How do you get a protein to hold on to a surface where oily and aromatic side chains lie among charges and hydroxyl groups? Covering the oily parts releases water and usually pays, while burying a polar group without a partner costs energy. That is the problem posed by this largely helical site on a HAD superfamily hydrolase from Solitalea, and our binder is a nanobody. None of these designs has been made or tested, so structures and binding effects alike are predictions.

Here is the target: MQQIIDKYPSKTTFVFDLDNTIFPSKDYDLQVYYLFGEFMEYTQPGIQEGKRILNYLAQKQGTTDRAELIDATIDHFAMDPMFKENFERLFRIARVPLKLLMYQQTLEFMQTLVADRKRLFILTAGDPEEQLNKIKQIEWNGLEKYLTVYFTEESEDKSVKTTLDKLSKEYNLTNDEMLLVGNESFKVSGIDLLLVGDLVKI

And here is the starting nanobody: EVQLVESGGGLVQPGRSLTLSCAASGSISDFDYMGWYRQAPGKQRELVAAIYGSFTVYADSVKGRFTISRDNAKNSIYLQMNSLRPEDTALYYCARINLARPEDSYWGQGTQVTVSS

Computed backbone of the complex, before any changes:
Amino acid sequence: MQQIIDKYPSKTTFVFDLDNTIFPSKDYDLQVYYLFGEFMEYTQPGIQEGKRILNYLAQKQGTTDRAELIDATIDHFAMDPMFKENFERLFRIARVPLKLLMYQQTLEFMQTLVADRKRLFILTAGDPEEQLNKIKQIEWNGLEKYLTVYFTEESEDKSVKTTLDKLSKEYNLTNDEMLLVGNESFKVSGIDLLLVGDLVKI
Amino acid sequence: EVQLVESGGGLVQPGRSLTLSCAASGSISDFDYMGWYRQAPGKQRELVAAIYGSFTVYADSVKGRFTISRDNAKNSIYLQMNSLRPEDTALYYCARINLARPEDSYWGQGTQVTVSS
Repeated sequence: MQQIIDKYPSKTTFVFDLDNTIFPSKDYDLQVYYLFGEFMEYTQPGIQEGKRILNYLAQKQGTTDRAELIDATIDHFAMDPMFKENFERLFRIARVPLKLLMYQQTLEFMQTLVADRKRLFILTAGDPEEQLNKIKQIEWNGLEKYLTVYFTEESEDKSVKTTLDKLSKEYNLTNDEMLLVGNESFKVSGIDLLLVGDLVKI
Repeated sequence: EVQLVESGGGLVQPGRSLTLSCAASGSISDFDYMGWYRQAPGKQRELVAAIYGSFTVYADSVKGRFTISRDNAKNSIYLQMNSLRPEDTALYYCARINLARPEDSYWGQGTQVTVSS
């Protein structure tokens, strides 16, 4: 961790993507699938197979977009179409059975940054209610009091760049002071990016 | 620990209305799956209505006649039962279902509804 930090001596501020940077987003999705399976078992007469619903969803994880997956699930299990909205809603409100665990190396990196008095932000795309629901259920190991969260959805064009511009103006930061941490889609011209693959190397 | 106490049951004539209430001893919220279930003698317990956030669902036999609602400030859920029929006669249970751990669900003792001429 210190060797990574030493590459960036001018950086005072570290801006993290959430999904697949702090924690594997599939850990949230799979738990929502489990809860939907249980919801269907308790709600629709004739659905006695919440585990089969979970297994179907787990096999399809990452193969289609979410809207397509939801539609396919409704059709495959002959569910009443009225339950589509509740499936979508669960991503915003679910109380997942297990806390979401951070990537170990991301946790250690953030702990080192806090010890070195660096400023930490989360900047995340997607529905703010869903993203906040994830954040509330991550095991932060005491880091949560050092975090400030920005949502790209709240910017006019919903982009990382515009949201980061708002963040940098609010905290009087120059581009040279900031390091982005995420995947390639998190890149903003003129601001350094640390790829999470380089942080959580196999 | 949460206790659920149902009230509002009784004997009514067909076509009349009743309102069932369920008071929880602890907080309830939009994150809680709350439901009304009923069990007639010699039959299995069945879902009547459920509320989970703004989502509601009804058994086919009660659609258009029954309405579930929740008041989080009063820690209560309600079942408005209109146009009651003899086949609605049952012991009505309030439940808070823990979807993540169903064994940790809470059930009331039930309130009797009898629809008879």

We number sequentially along each chain, without an antibody numbering scheme. Each round edits the working design, meaning the best binder so far, and is compared with it.

## Round 1: V57N

We begin in CDR2 with V57N, and the predicted effect is negative. The valine rests against target T43 and F83, whereas the variant has no reliable pose. Asparagine is similar in size but polar, so we may suspect that its amide is a poor neighbour for the phenyl ring.

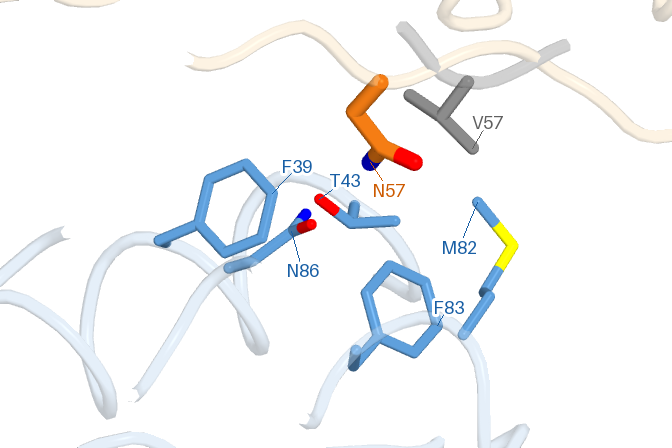
V57N, with the old side chain in gray, the new one in orange, and target F39, T43, M82, F83 and N86 in blue. In every panel, a dashed line is a polar contact in that particular model; the text follows the consensus of the predictions, so the two can differ.

## Round 2: Y33R

Y33R, in CDR1, is predicted to diminish binding. The tyrosine lies against target F39 and hydrogen-bonds to T43. With arginine the binder cannot be placed with confidence, perhaps because a charge is costly to bury here.

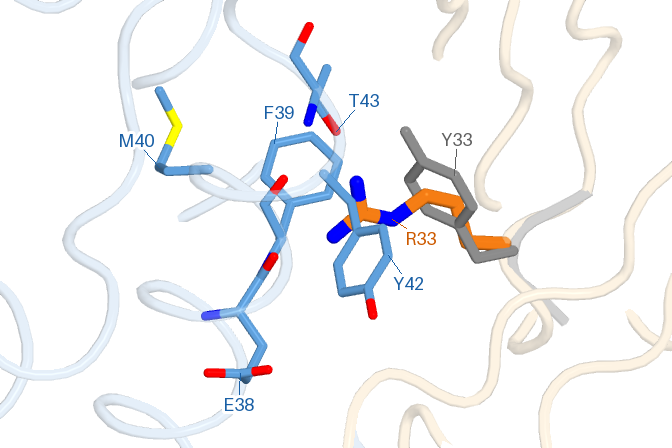
Y33R laid onto the earlier pose, near target E38, F39, Y42 and T43.

## Round 3: I97N and L99I

Now take two CDR3 edits together, I97N and L99I. Predicted affinity is lower. Binder I97 touches target Y42, and L99 touches E38 and F39, but we have no trustworthy contacts for their replacements. One edit adds polarity and the other moves a branch, and this round cannot separate them.

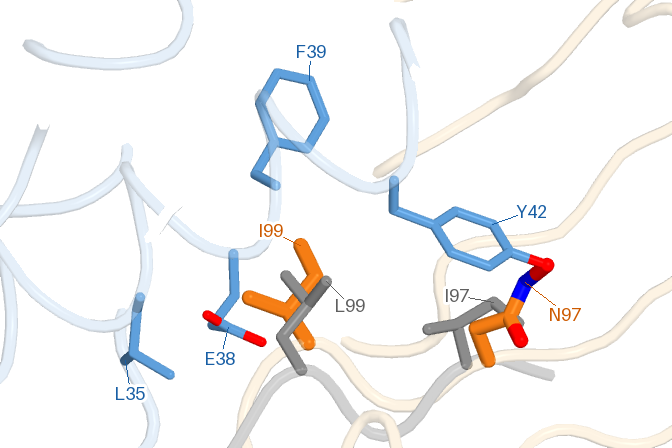
I97N and L99I beside target L35, E38, F39 and Y42.

## Round 4: S54Y and V57W

S54Y and V57W put two large rings into CDR2, and the variant is inferior by the score. Binder S54 only grazes target R89, while V57 already sits against T43 and F83. The new pose is uncertain, so crowding by either ring is just a possibility.

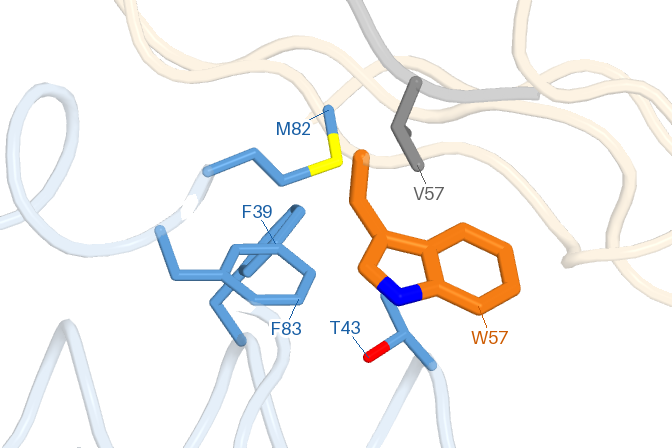
V57W with target F39, T43, M82 and F83.

## Round 5: L99Y and P102V

Back in CDR3, L99Y with P102V has a negative predicted effect. We replace the leucine on target E38 and F39 and the proline on Y42, and no dependable complex emerges. Tyrosine may be too bulky, or the loop may miss the stiffness of proline.

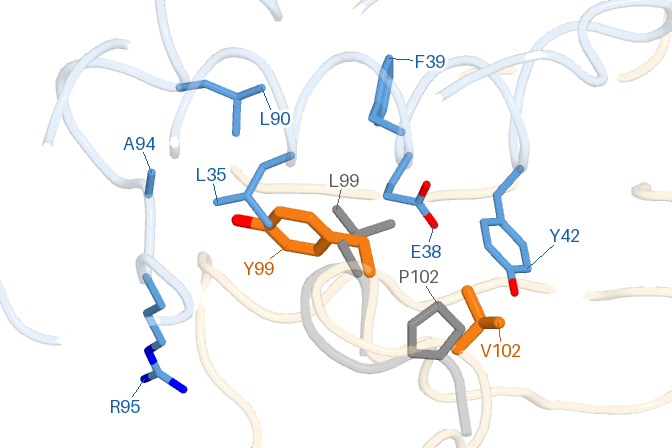
L99Y and P102V laid onto the earlier pose, with target residues including L35, E38, F39 and Y42.

## Round 6: F55S

What about F55S in CDR2? Predicted affinity is essentially unchanged. The phenylalanine contacts target F39, M82, F83 and N86, and serine keeps only M82. But the binder also adopts a different pose, so we cannot conclude that the ring is idle in the original one. The working design keeps F55.

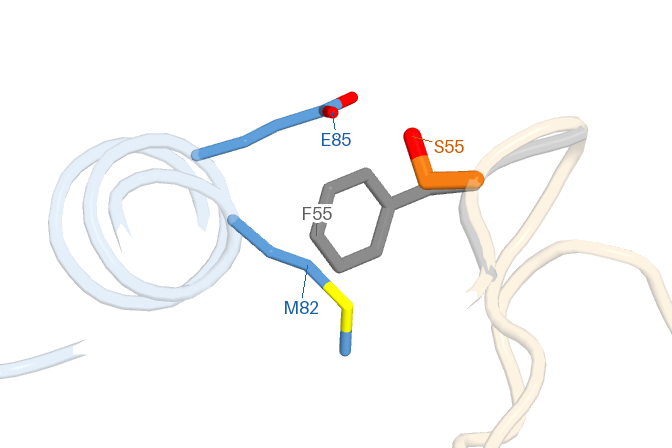
F55S with the old binder laid onto the new pose, near target M82 and E85.

## Round 7: L99I

Here is L99I by itself, and it is predicted to diminish binding. Where leucine meets target E38 and F39, its isomer gives no convincing pose. Both are hydrophobic, so shape is the likely issue, since isoleucine branches closer to the backbone. This edit could account for round 3, though that does not clear I97N.

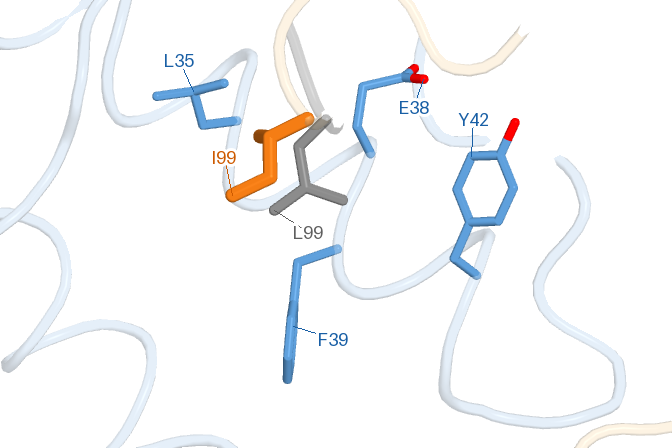
L99I laid onto the earlier pose, among target L35, E38, F39 and Y42.

## Round 8: A100W

Next door in CDR3, A100W is predicted to boost binding greatly. Alanine touches target P97 and makes a backbone hydrogen bond to Y34. Tryptophan spans from helical Q31, Y34 and L35 to V96 and P97 in a target loop, which suggests that its broad ring covers surface a methyl group cannot reach.

Binder L99 also gains target L35 and Y42, while binder F31 loses I93 and F55 loses M82. We carry W100 forward.

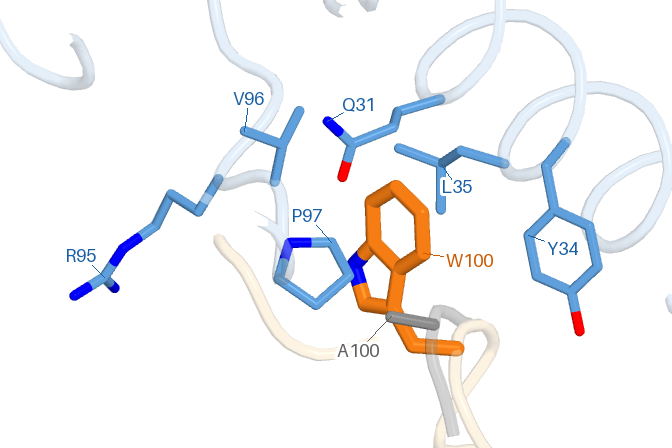
A100W with target Q31, Y34, L35, R95, V96 and P97.

## Round 9: Y33Q and F55H

With Y33Q in CDR1 and F55H in CDR2, predicted affinity is far lower. In the working design, Y33 touches target F39 and hydrogen-bonds to T43 and the Y42 backbone, while F55 meets F39, F83 and N86. The variant's placement is unresolved. Both edits bring more polar groups toward target F39, a plausible cost that we cannot assign to either alone.

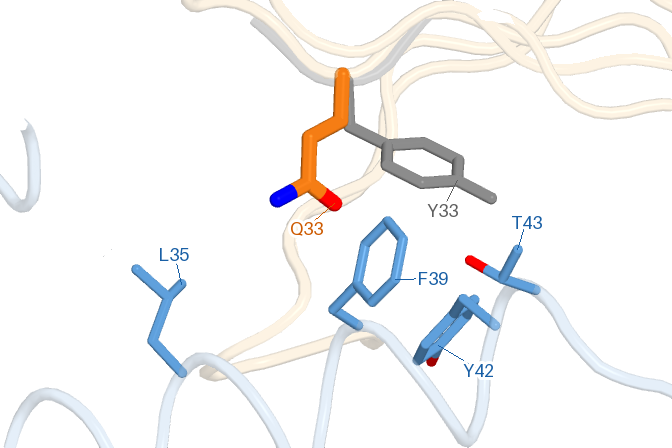
Y33Q laid onto the earlier pose, beside target L35, F39, Y42 and T43.

## Round 10: Y52T

The CDR2 edit Y52T is far inferior by the score. Tyrosine leans on target F39 and L90 and has a backbone hydrogen bond to R89. Threonine is probably too short to cover that hydrophobic surface, although we have no reliable pose in which to check.

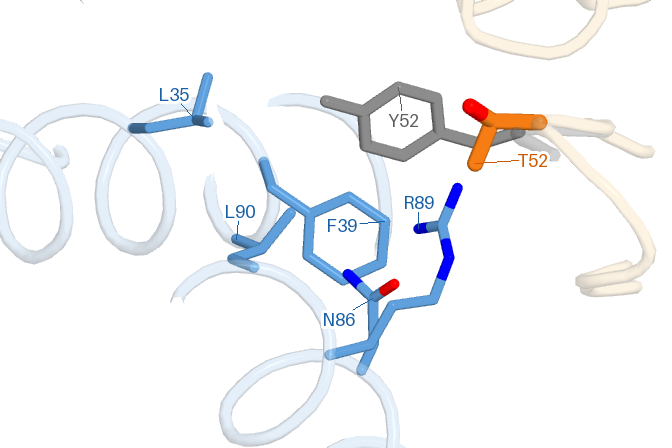
Y52T laid onto the earlier pose, with target L35, F39, N86, R89 and L90.

## Round 11: Y33L and T56I

Next come Y33L in CDR1 and T56I in CDR2, and the predicted effect is positive. Leucine gives up the hydrogen bonds to target T43 and the Y42 backbone, and nestles against F39 and T43. Position 56 only brushes target M82, before and after. Elsewhere, binder F55 regains M82 and V57 loses T43.

Notice that those hydrogen bonds are dispensable here. Given the arginine and glutamine variants, we might infer that position 33 mainly needs nonpolar surface. Still, neither edit is isolated, and both join the working design.

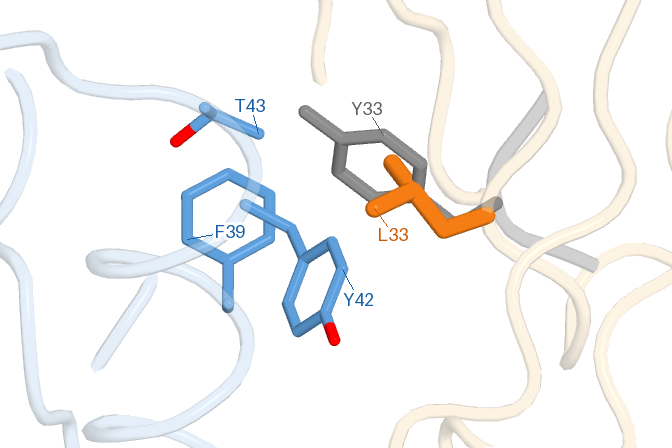
Y33L against target F39, Y42 and T43.

## Round 12: F31Y and G53F

F31Y in CDR1 with G53F in CDR2 comes out about level by the score. Position 31 keeps target R95 but lets go of I93, which the new F53 picks up, where glycine only skimmed R89. Binder F55 trades M82 and F83 for L90, V57 regains T43, and W100 loses a hydrogen bond to the R95 backbone. Gains and losses may simply cancel, and we keep neither edit.

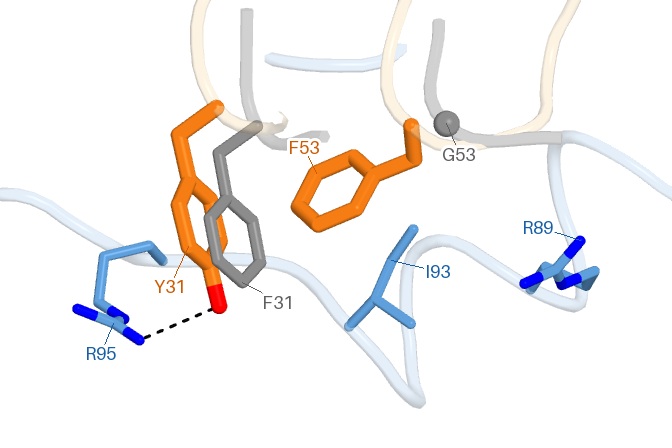
F31Y and G53F near target R89, I93 and R95.

## Round 13: F55I

Now F55I, in CDR2, gives higher predicted affinity. Isoleucine retains target F39 and N86 and exchanges M82 and F83 for R89 and L90. Binder Y52 shifts from F39 to L35 and I93, and W100 loses its hydrogen bond to the R95 backbone. A compact hydrophobic side chain may let CDR2 settle more snugly than the ring does. I55 enters the working design.

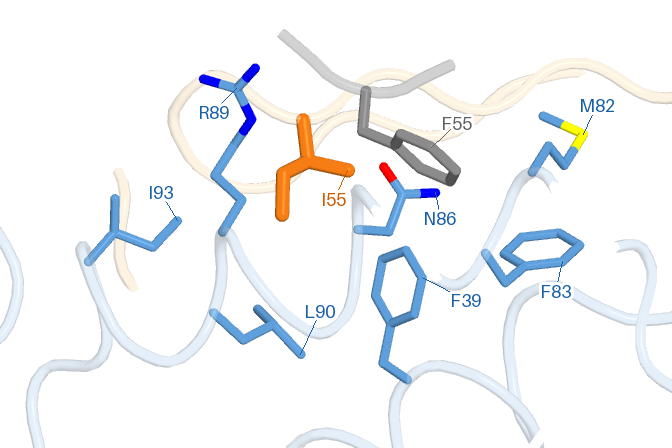
F55I among target F39, M82, F83, N86, R89, L90 and I93.

## Round 14: I97M

For I97M in CDR3, the predicted effect is strongly negative. Methionine still touches target Y42, as isoleucine does, so the local contact does not explain it. However, binder P102 loses Y42, and W100 loses its backbone hydrogen bond to Y34. Perhaps the branched isoleucine braces the loop in a way that flexible methionine cannot.

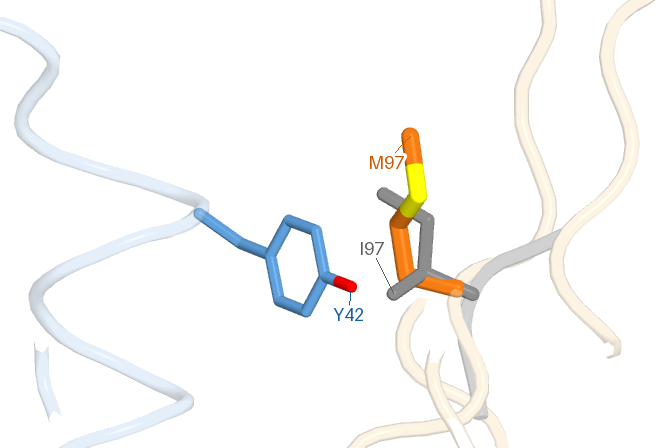
I97M beside target Y42.

## Round 15: F31Y and I55S

Pair F31Y in CDR1 with I55S in CDR2, and binding is predicted to diminish sharply. Binder F31 contacts target R95, I55 contacts F39, N86, R89 and L90, and the variant has no credible pose. Losing the isoleucine's packing is a tempting explanation. But serine is tolerated in round 6, in another background and pose, and F31Y is never tried alone, so the cause stays open.

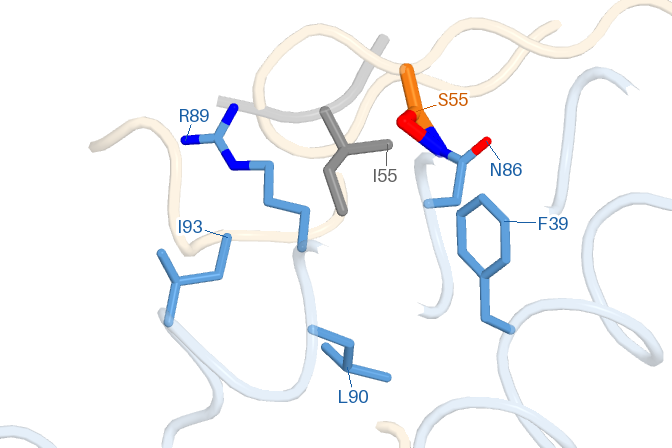
I55S with target F39, N86, R89, L90 and I93.

## What this target wants

The best design overall comes from round 13 and carries Y33L, F55I, T56I and A100W. It is far superior to the start by the score, and its interface is predicted with confidence.

Here is its sequence: EVQLVESGGGLVQPGRSLTLSCAASGSISDFDLMGWYRQAPGKQRELVAAIYGSIIVYADSVKGRFTISRDNAKNSIYLQMNSLRPEDTALYYCARINLWRPEDSYWGQGTQVTVSS

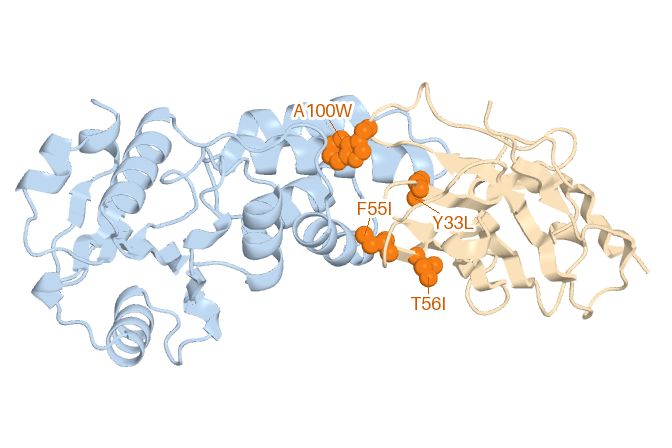
The whole final complex, with the target in pale blue, the binder in pale orange, and side chains that differ from the start as orange spheres.

So what do the predictions favor? In CDR3, they favor tryptophan at 100, the clearest single gain, reaching from target Y34 and L35 to P97. Beside it they favor leucine at 99 across L35, E38, F39 and Y42, and isoleucine at 97, which shares Y42 with binder P102.

Around target F39, they favor compact hydrophobic side chains: isoleucine at 55, valine at 57 and, on evidence shared with T56I, leucine at 33. At 52 they prefer the reach of tyrosine, which covers target L35, L90 and I93. Binder F31 rests on target R95, and in the framework L47 touches T43 while Y37 hydrogen-bonds to the Y42 backbone.

The predictions generally disfavor charged or small polar replacements in this hydrophobic centre. They also warn against treating hydrophobic residues as interchangeable, since L99I and I97M each lower predicted affinity. In these models, the target wants nonpolar side chains whose length and branching suit each position.